Engineer: This site on Spore-associated protein A, from Actinomycetes, mixes exposed strand edges with aromatic and charged side chains. A binder must satisfy backbone hydrogen bonds while accommodating both.

Target: MTRLSRSAVRLRAATVCGIAAISMVTGAGVASATNPSDAPPGYAGPFSYCKGSRYDSIPLGNGHAYIDIWRSAEGSGTLCAMTYDVQEGRHAMAVYIRREDWKTDWYDLGNYDRYAGAIYVGGTEIHCAYISGWVNVDGQYYNGGGEKKICS

Starting 90-residue minibinder: VVLIVEVEYDEDEVDAEEAEELAVEALVELMEENGIDAKEVLEDLRHFPPFSDFLVELVERFDVSISILPKEREDGKVTITIAIKPGDER

Backbone model:
């Protein structure tokens, strides 16, 4: 009789309501979790975007959508990304960050009016990150031609 | 209502694909408990898709948003939090 062990992987699954759900999703990791209250004044997105200073942008190829990339020196270099689509209506969209030393990406995707994200990755002075994203507008995907490598 | 699956593993000891397969199984069960037929998505694809493709299909079929937040712990393990909620928060 052989028993298989799963002690190397731990799983939790829960249905959460209200404010407790926000606390459980946004862990206290290396980089800040998504924080809508940090949006700079005057940006086209009405809710939130990244801390720091604007660092780069990736046009998605439809003339109206882009990935906005910001950088802060905190956390040994923290990159933050959002995919924006200023066209009216809800569209499927995503923003992705993968750090070269991790096998697991950080990403946010959904049917959104204005943006996916913000998402953060720290330690980019030590490890390069790859940033990508897409929007789907009227059945057409726009992805800007792939990932952008950033070693900041 | 937010559905949360949290996966903790050591990247040096566990293949990320294995951890993702376990996460998909947990996510499908949790979504079905909440009236979302995520198992039918896997059956329609007729093969086990890459994890990210599965999530894109969920977004397109069920009008949800999905956030995947990896967190590297001080002990070298990774915790991945998958949060699914109704769309249109942004």
């Amino acid at each position: 009789m052989t028993r298989l062990s799963r002690s190397a992987v731990r799983l939790r699954a829960a249905t959460v309501c209200g404010i407790a759900a926000i606390s459980m999703v946004t862990g206290a990791g290396v980089a800040s979790a998504t924080n809508p209250s940090d949006a700079p004044p005057g940006y086209a997105g009405p809710f939130s975007y990244c801390k720091g200073s604007r660092y780069d942008s990736i046009p998605l190829g439809n003339g109206h959508a882009y990935i906005d990339i910001w950088r802060s020196a905190e956390g040994s270099g923290t990159l933050c990304a959002m995919t924006y689509d200023v066209q009216e209506g809800r569209h499927a969209m995503a923003v992705y960050i993968r750090r070269e030393d991790w096998k697991t990406d950080w990403y946010d995707l959904g049917n959104y009016d204005r943006y996916a994200g913000a998402i953060y990755v720290g330690g980019t002075e030590i490890h390069c990150a790859y940033i990508s994203g897409w929007v789907n507008v009227d059945g057409q995907y726009y992805n800007g031609g792939g990932e952008k490598k950033i070693c900041s | 209502v937010v559905l949360i699956v949290e996966v903790e593993y050591d990247e040096d000891e566990v293949d990320a694909e294995e951890a993702e397969e376990l996460a998909v199984e947990a996510l499908v069960e949790l979504m079905e408990e909440n009236g979302i037929d995520a198992k039918e998505v896997l059956e329609d694809l007729r093969h086990f898709p890459p994890f990210s493709d599965f999530l894109v299909e969920l977004v397109e079929r069920f009008d949800v948003s999905i956030s995947i937040l990896p967190k590297e712990r001080e002990d070298g393990k990774v915790t991945i939090t998958i949060a699914i909620k109704p769309g249109d928060e942004r």

Analyst: All structures and binding outcomes here are computed, not measured. The binder's first strand pairs with the target around Arg12, its second pairs around target Tyr107, and its third helix packs alongside. Each mutant is compared with the baseline, the best design so far.

Engineer: Binder Leu55, in the third helix, touches target Tyr107, while second-strand Lys71 has no steady partner. With L55F and K71E, would the modelled binder hold more firmly?

Analyst: No, about as firmly, so the baseline stays. Phe55 keeps target Tyr107 and Glu71 reaches target Trp102, but losses elsewhere may offset that.

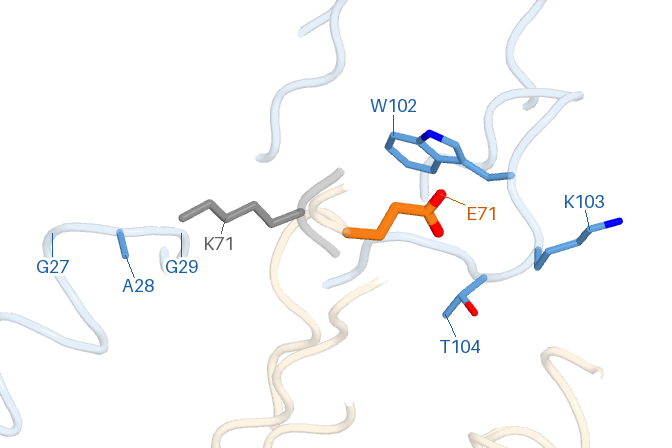
K71E near target Trp102 and Lys103, with the old side chain gray, the new one orange and target residues blue. The close-ups each come from a single predicted structure, whose polar contacts are dashed; the discussion ignores those that don't recur across predictions.

Engineer: Second-strand Pro70 rests against target Trp102, Thr104, Asp105 and Trp106. Could P70A with K71V boost affinity?

Analyst: No, predicted binding falls. No reliable pose emerges, so contacts cannot explain why.

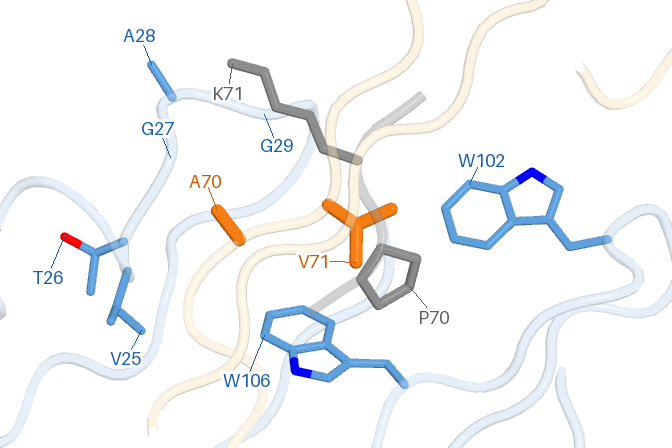
P70A and K71V laid onto the earlier pose, near target Trp102 and Trp106.

Engineer: Binder Val2 pairs with the backbone of target Val16, and binder Ile68 pairs and packs with target Tyr107. Do V2Y, I68V and K71W favour complex formation?

Analyst: It is predicted to be favoured, and all three enter the baseline. The pose shifts, Tyr2 adds packing against target Val16, Val68 keeps its contacts, and Trp71 has no steady partner. The extra burial may help, but no substitution is isolated.

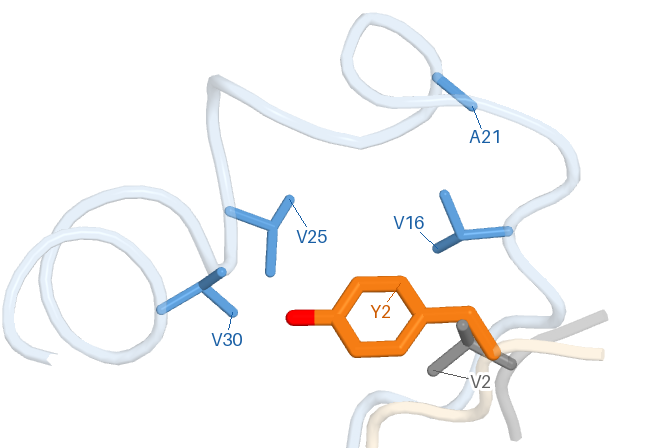
V2Y near target Val16, Ala21 and Val25.

Engineer: Next, that tyrosine changes along with first-helix Leu22, which touches target Leu4 and Val9. After Y2T and L22E, how well does the binder bind?

Analyst: Better, by prediction, and both carry forward. Thr2 keeps the backbone pairing, and Glu22 touches target Val9 and Leu11. The pose shifts and gains hydrogen bonds to target Asn136 and Tyr112, which may explain the improvement.

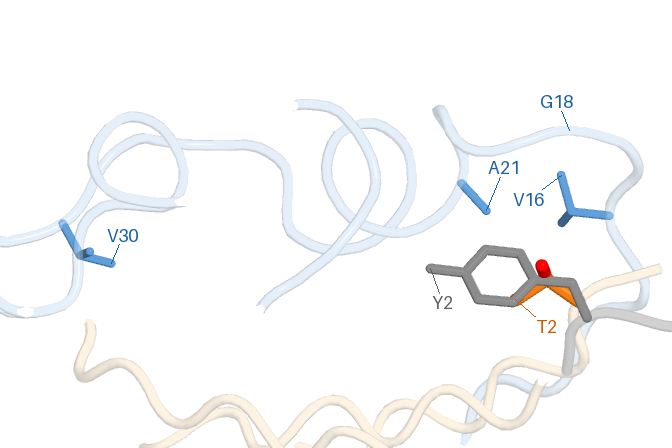
Y2T near target Val16 and Ala21.

Engineer: Second-strand Ser67 hydrogen-bonds to target Asp108, while Pro70 lies against target Thr104, Asp105 and Trp106. How would you characterise S67R with P70H?

Analyst: Unfavourable: predicted binding suffers. In a shifted pose, Arg67 touches target Asp108 without the hydrogen bond, and His70 has no steady contact. Either loss could matter.

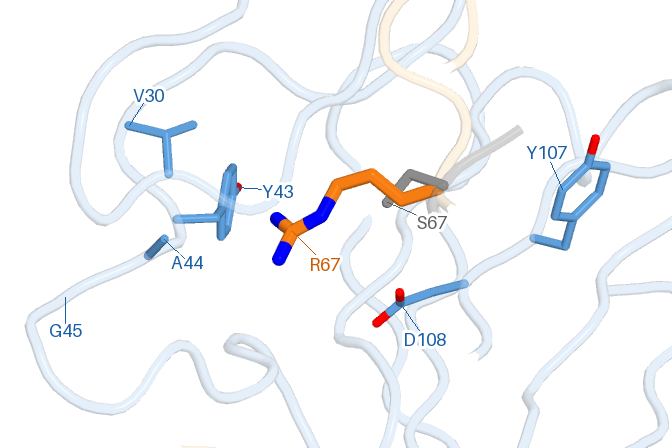
S67R near target Tyr107 and Asp108.

Engineer: Would S67T alone, at that same hydrogen-bonding serine, disrupt binding?

Analyst: No, it enhances predicted binding and joins the baseline. Thr67 keeps the bond to target Asp108, and binder Arg73 now touches target Lys103. Threonine's branched side chain suits strands and may steady this one.

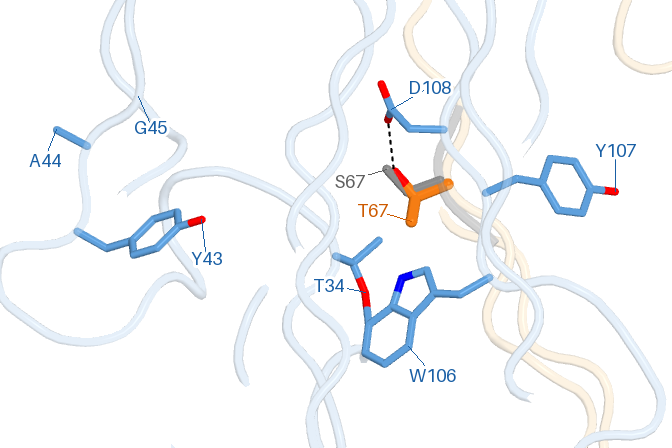
S67T near target Trp106, Tyr107 and Asp108.

Engineer: Binder Asp10 pairs with the backbone of target Ala8, Pro70 now sits against target Trp102 and Trp106, and third-strand Lys85 has no steady partner. Would D10N, P70N and K85D give a firmer modelled hold?

Analyst: No, a far weaker one is predicted. The new residues only graze target Ala8, Trp106 and Val30, respectively. Lost pairing and lost aromatic packing may both contribute.

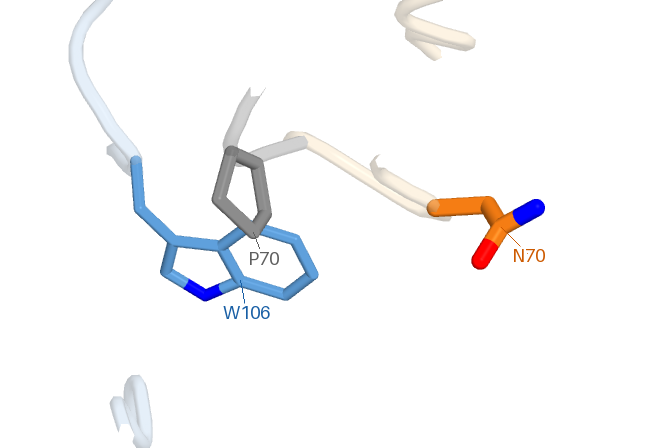
P70N near target Trp106, with the old binder laid onto the new pose.

Engineer: Could P70A alone, against those tryptophans, boost affinity?

Analyst: No, predicted binding drops sharply. Ala70 hardly reaches target Trp106, the pose shifts, and some first-strand contacts disappear. This isolates the proline, whose ring probably supplies both packing and backbone restraint.

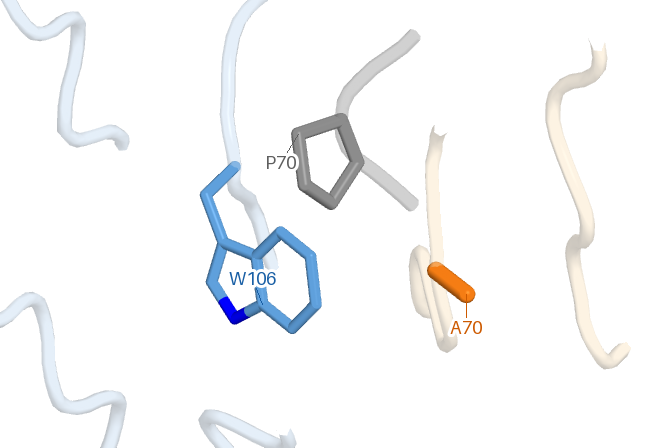
P70A near target Trp106, with the old binder laid onto the new pose.

Engineer: Second-strand Val64 skims target Leu109, Gly110 and Asn111, while Ser65 touches and hydrogen-bonds to target Tyr112. Is complex formation favoured or disfavoured by V64L with S65P?

Analyst: Disfavoured, in the model. Leu64 remains peripheral, and Pro65 touches target Tyr112 without the hydrogen bond. Proline has neither a hydroxyl nor a backbone NH, which may make it unsuitable here.

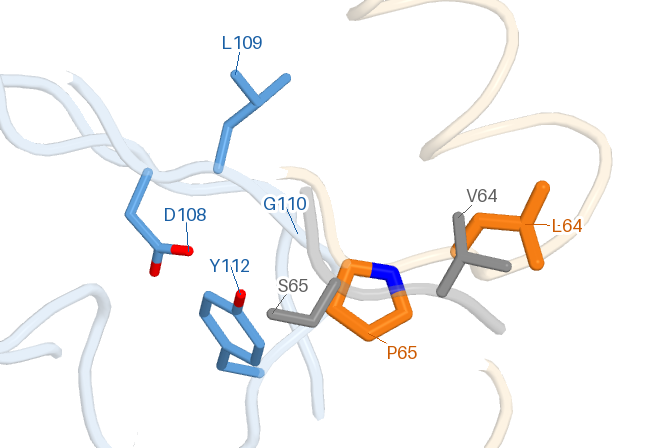
S65P and V64L near target Leu109, Gly110 and Tyr112.

Engineer: Binder Glu6 makes backbone bonds and a salt bridge with target Arg12, and Ile66 pairs and packs with target Leu109. How well does the mutant with E6Y and I66Y bind?

Analyst: Far less well, by prediction. The pose shifts, Tyr6 leaves target Arg12 for Ser23, and Tyr66 keeps only its backbone pairing. Losing the charge pair and the aliphatic fit could both hurt.

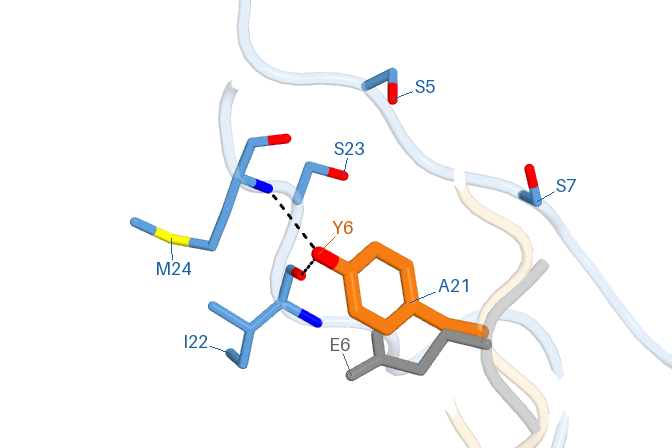
E6Y near target Ser23 and Met24, with the old binder laid onto the new pose.

Engineer: Binder Asp10 pairs with target Ala8, first-helix Glu18 has no steady partner, and loop residue Asp88 makes a backbone hydrogen bond to target Arg90. What is the effect of D10P, E18Y and D88P?

Analyst: Unfavourable for computed binding. In a shifted pose, Pro10 and Tyr18 merely brush target Ala8 and Leu4, while Pro88 meets target Tyr112. Both prolines give up hydrogen bonds, a plausible cost.

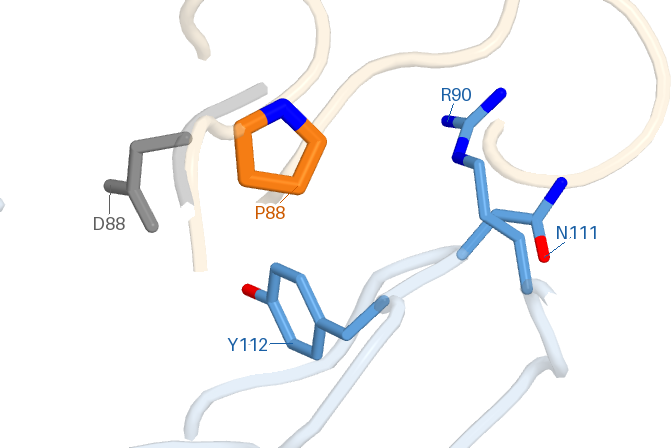
D88P near target Arg90, Asn111 and Tyr112.

Engineer: Binder Thr67 hydrogen-bonds to target Asp108. Would T67I disrupt binding?

Analyst: Yes, predicted binding weakens. Ile67 only skims target Trp106, Tyr107 and Asp108. It is branched like threonine but has no hydroxyl, suggesting that the hydrogen bond matters.

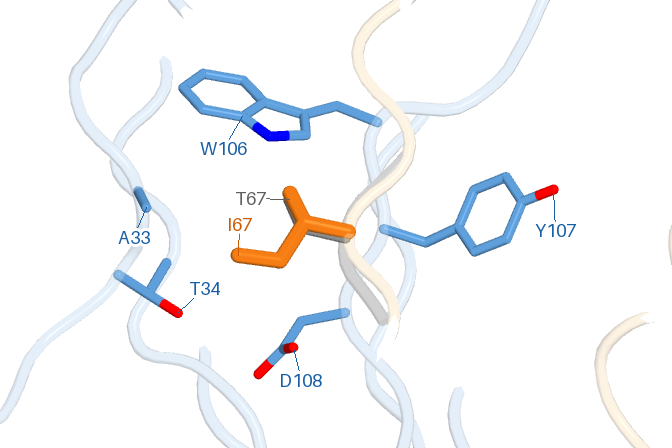
T67I near target Trp106, Tyr107 and Asp108.

Engineer: Binder Thr2 contacts target Val16 and Ala21, Leu55 meets target Tyr107, and Trp71 now packs and makes a backbone bond with target Thr104. With T2R, L55E and W71D, would the binder hold more firmly?

Analyst: No, far less firmly in the prediction, with no trustworthy pose. Placing charges at packing positions may be costly, but their effects cannot be separated.

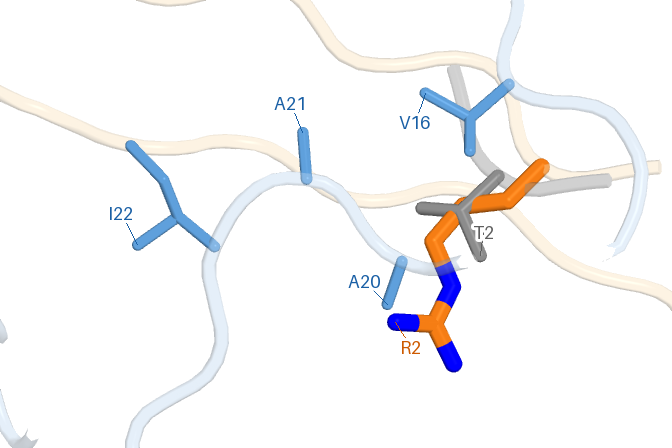
T2R near target Val16 and Ala21.

Engineer: Third-helix Glu60 hydrogen-bonds to target Asn136 and Tyr141. The binder's own Arg90 forms a salt bridge with target Asp108 and contacts the target stretch from Tyr112 to Gly117. Could E60R with R90H boost affinity?

Analyst: No, they are expected to reduce it. Arg60 just grazes target Tyr141. His90 keeps much of the loop contact but loses target Asp108 and Gly117. Either set of lost polar bonds could be responsible.

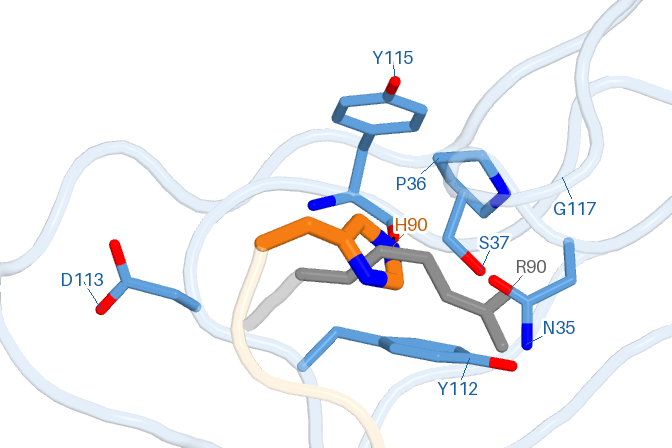
R90H near target Tyr112, Asp113 and Tyr115.

Engineer: Third-helix Phe51 brushes target Tyr107, and Pro70 rests on the target's tryptophans. Do F51M and P70T favour complex formation?

Analyst: It is strongly disfavoured in the model. Met51 has no steady contact, and Thr70 scarcely reaches target Val30 and Trp106. That fits a need for proline, though F51M may contribute.

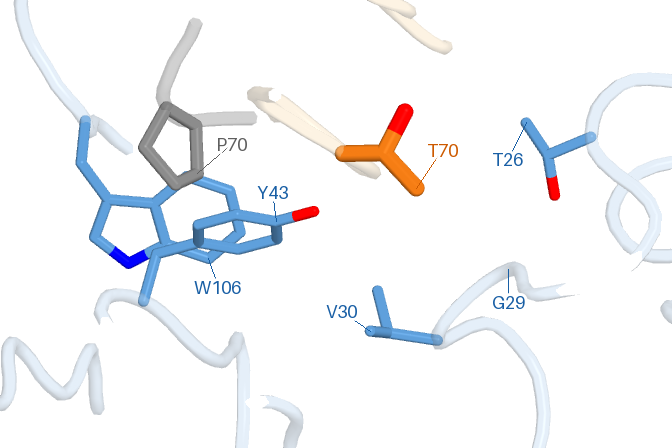
P70T near target Val30 and Trp106, with the old binder laid onto the new pose.

Engineer: Third-helix Val59 lies against target Leu109, Gly110 and Asn111, while Val68 pairs and packs with target Tyr107. After V59N and V68W, how well does the binder bind?

Analyst: Far less well, by prediction, and no dependable pose remains. Polarity at binder position 59 or bulk at 68 might spoil the fit.

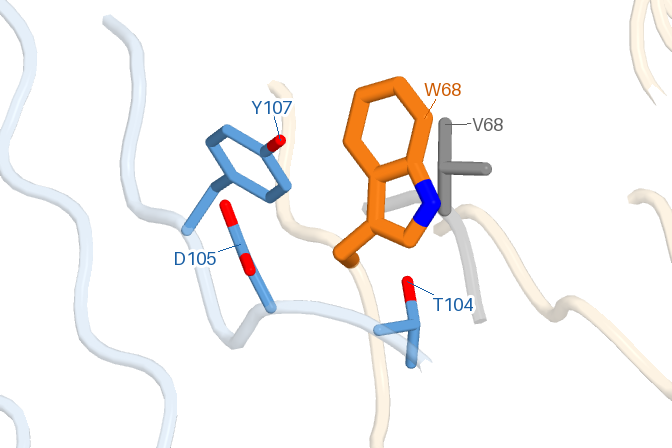
V68W near target Thr104, Asp105 and Tyr107.

Engineer: Binder Glu11, in a loop, has no steady partner, and Glu60 bonds to target Asn136 and Tyr141. How would you characterise E11S with E60F?

Analyst: Favourable: predicted binding improves, and both join the baseline. Ser11 touches target Lys103, and Phe60 nestles against target Ala92, Asn136 and Tyr141. Aromatic packing may outweigh the lost hydrogen bonds, though neither substitution is isolated.

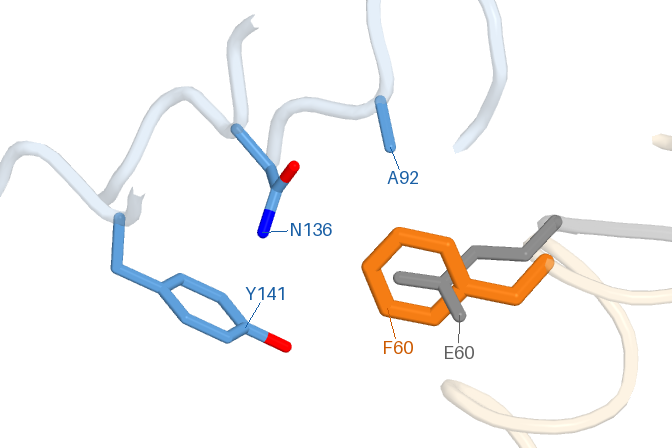
E60F near target Ala92, Asn136 and Tyr141.

Engineer: Which design is best overall?

Analyst: The one carrying V2T, E11S, L22E, E60F, S67T, I68V and K71W. It is predicted to bind far better than the start, with a confidently modelled interface.

Final sequence: VTLIVEVEYDSDEVDAEEAEEEAVEALVELMEENGIDAKEVLEDLRHFPPFSDFLVELVFRFDVSITVLPWEREDGKVTITIAIKPGDER

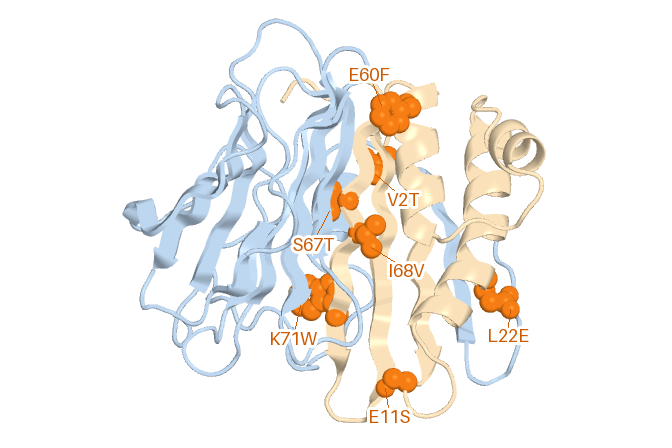
The final complex, with the target pale blue, the binder pale orange and side chains that differ from the start as orange spheres.

Engineer: What does this target want from a binder?

Analyst: The predictions favour backbone pairing along two target stretches, Ala8 to Val16 and Tyr107 to Leu109. The clearest side-chain preferences are binder Pro70 against target Trp106, and binder Thr67, offering a hydroxyl to target Asp108.

Combined substitutions give less certain support for aliphatic residues at binder positions 55, 59, 66 and 68, although phenylalanine appears tolerated at 55, and for an aromatic ring at 60. They also favour keeping binder Glu6 and Arg90 for salt bridges to target Arg12 and Asp108.

The predictions argue against replacing Pro70 or removing the hydroxyl at binder position 67. More tentatively, they discourage prolines that cost hydrogen bonds, charge or polarity at binder positions 55 and 59, and a bulky ring at 68.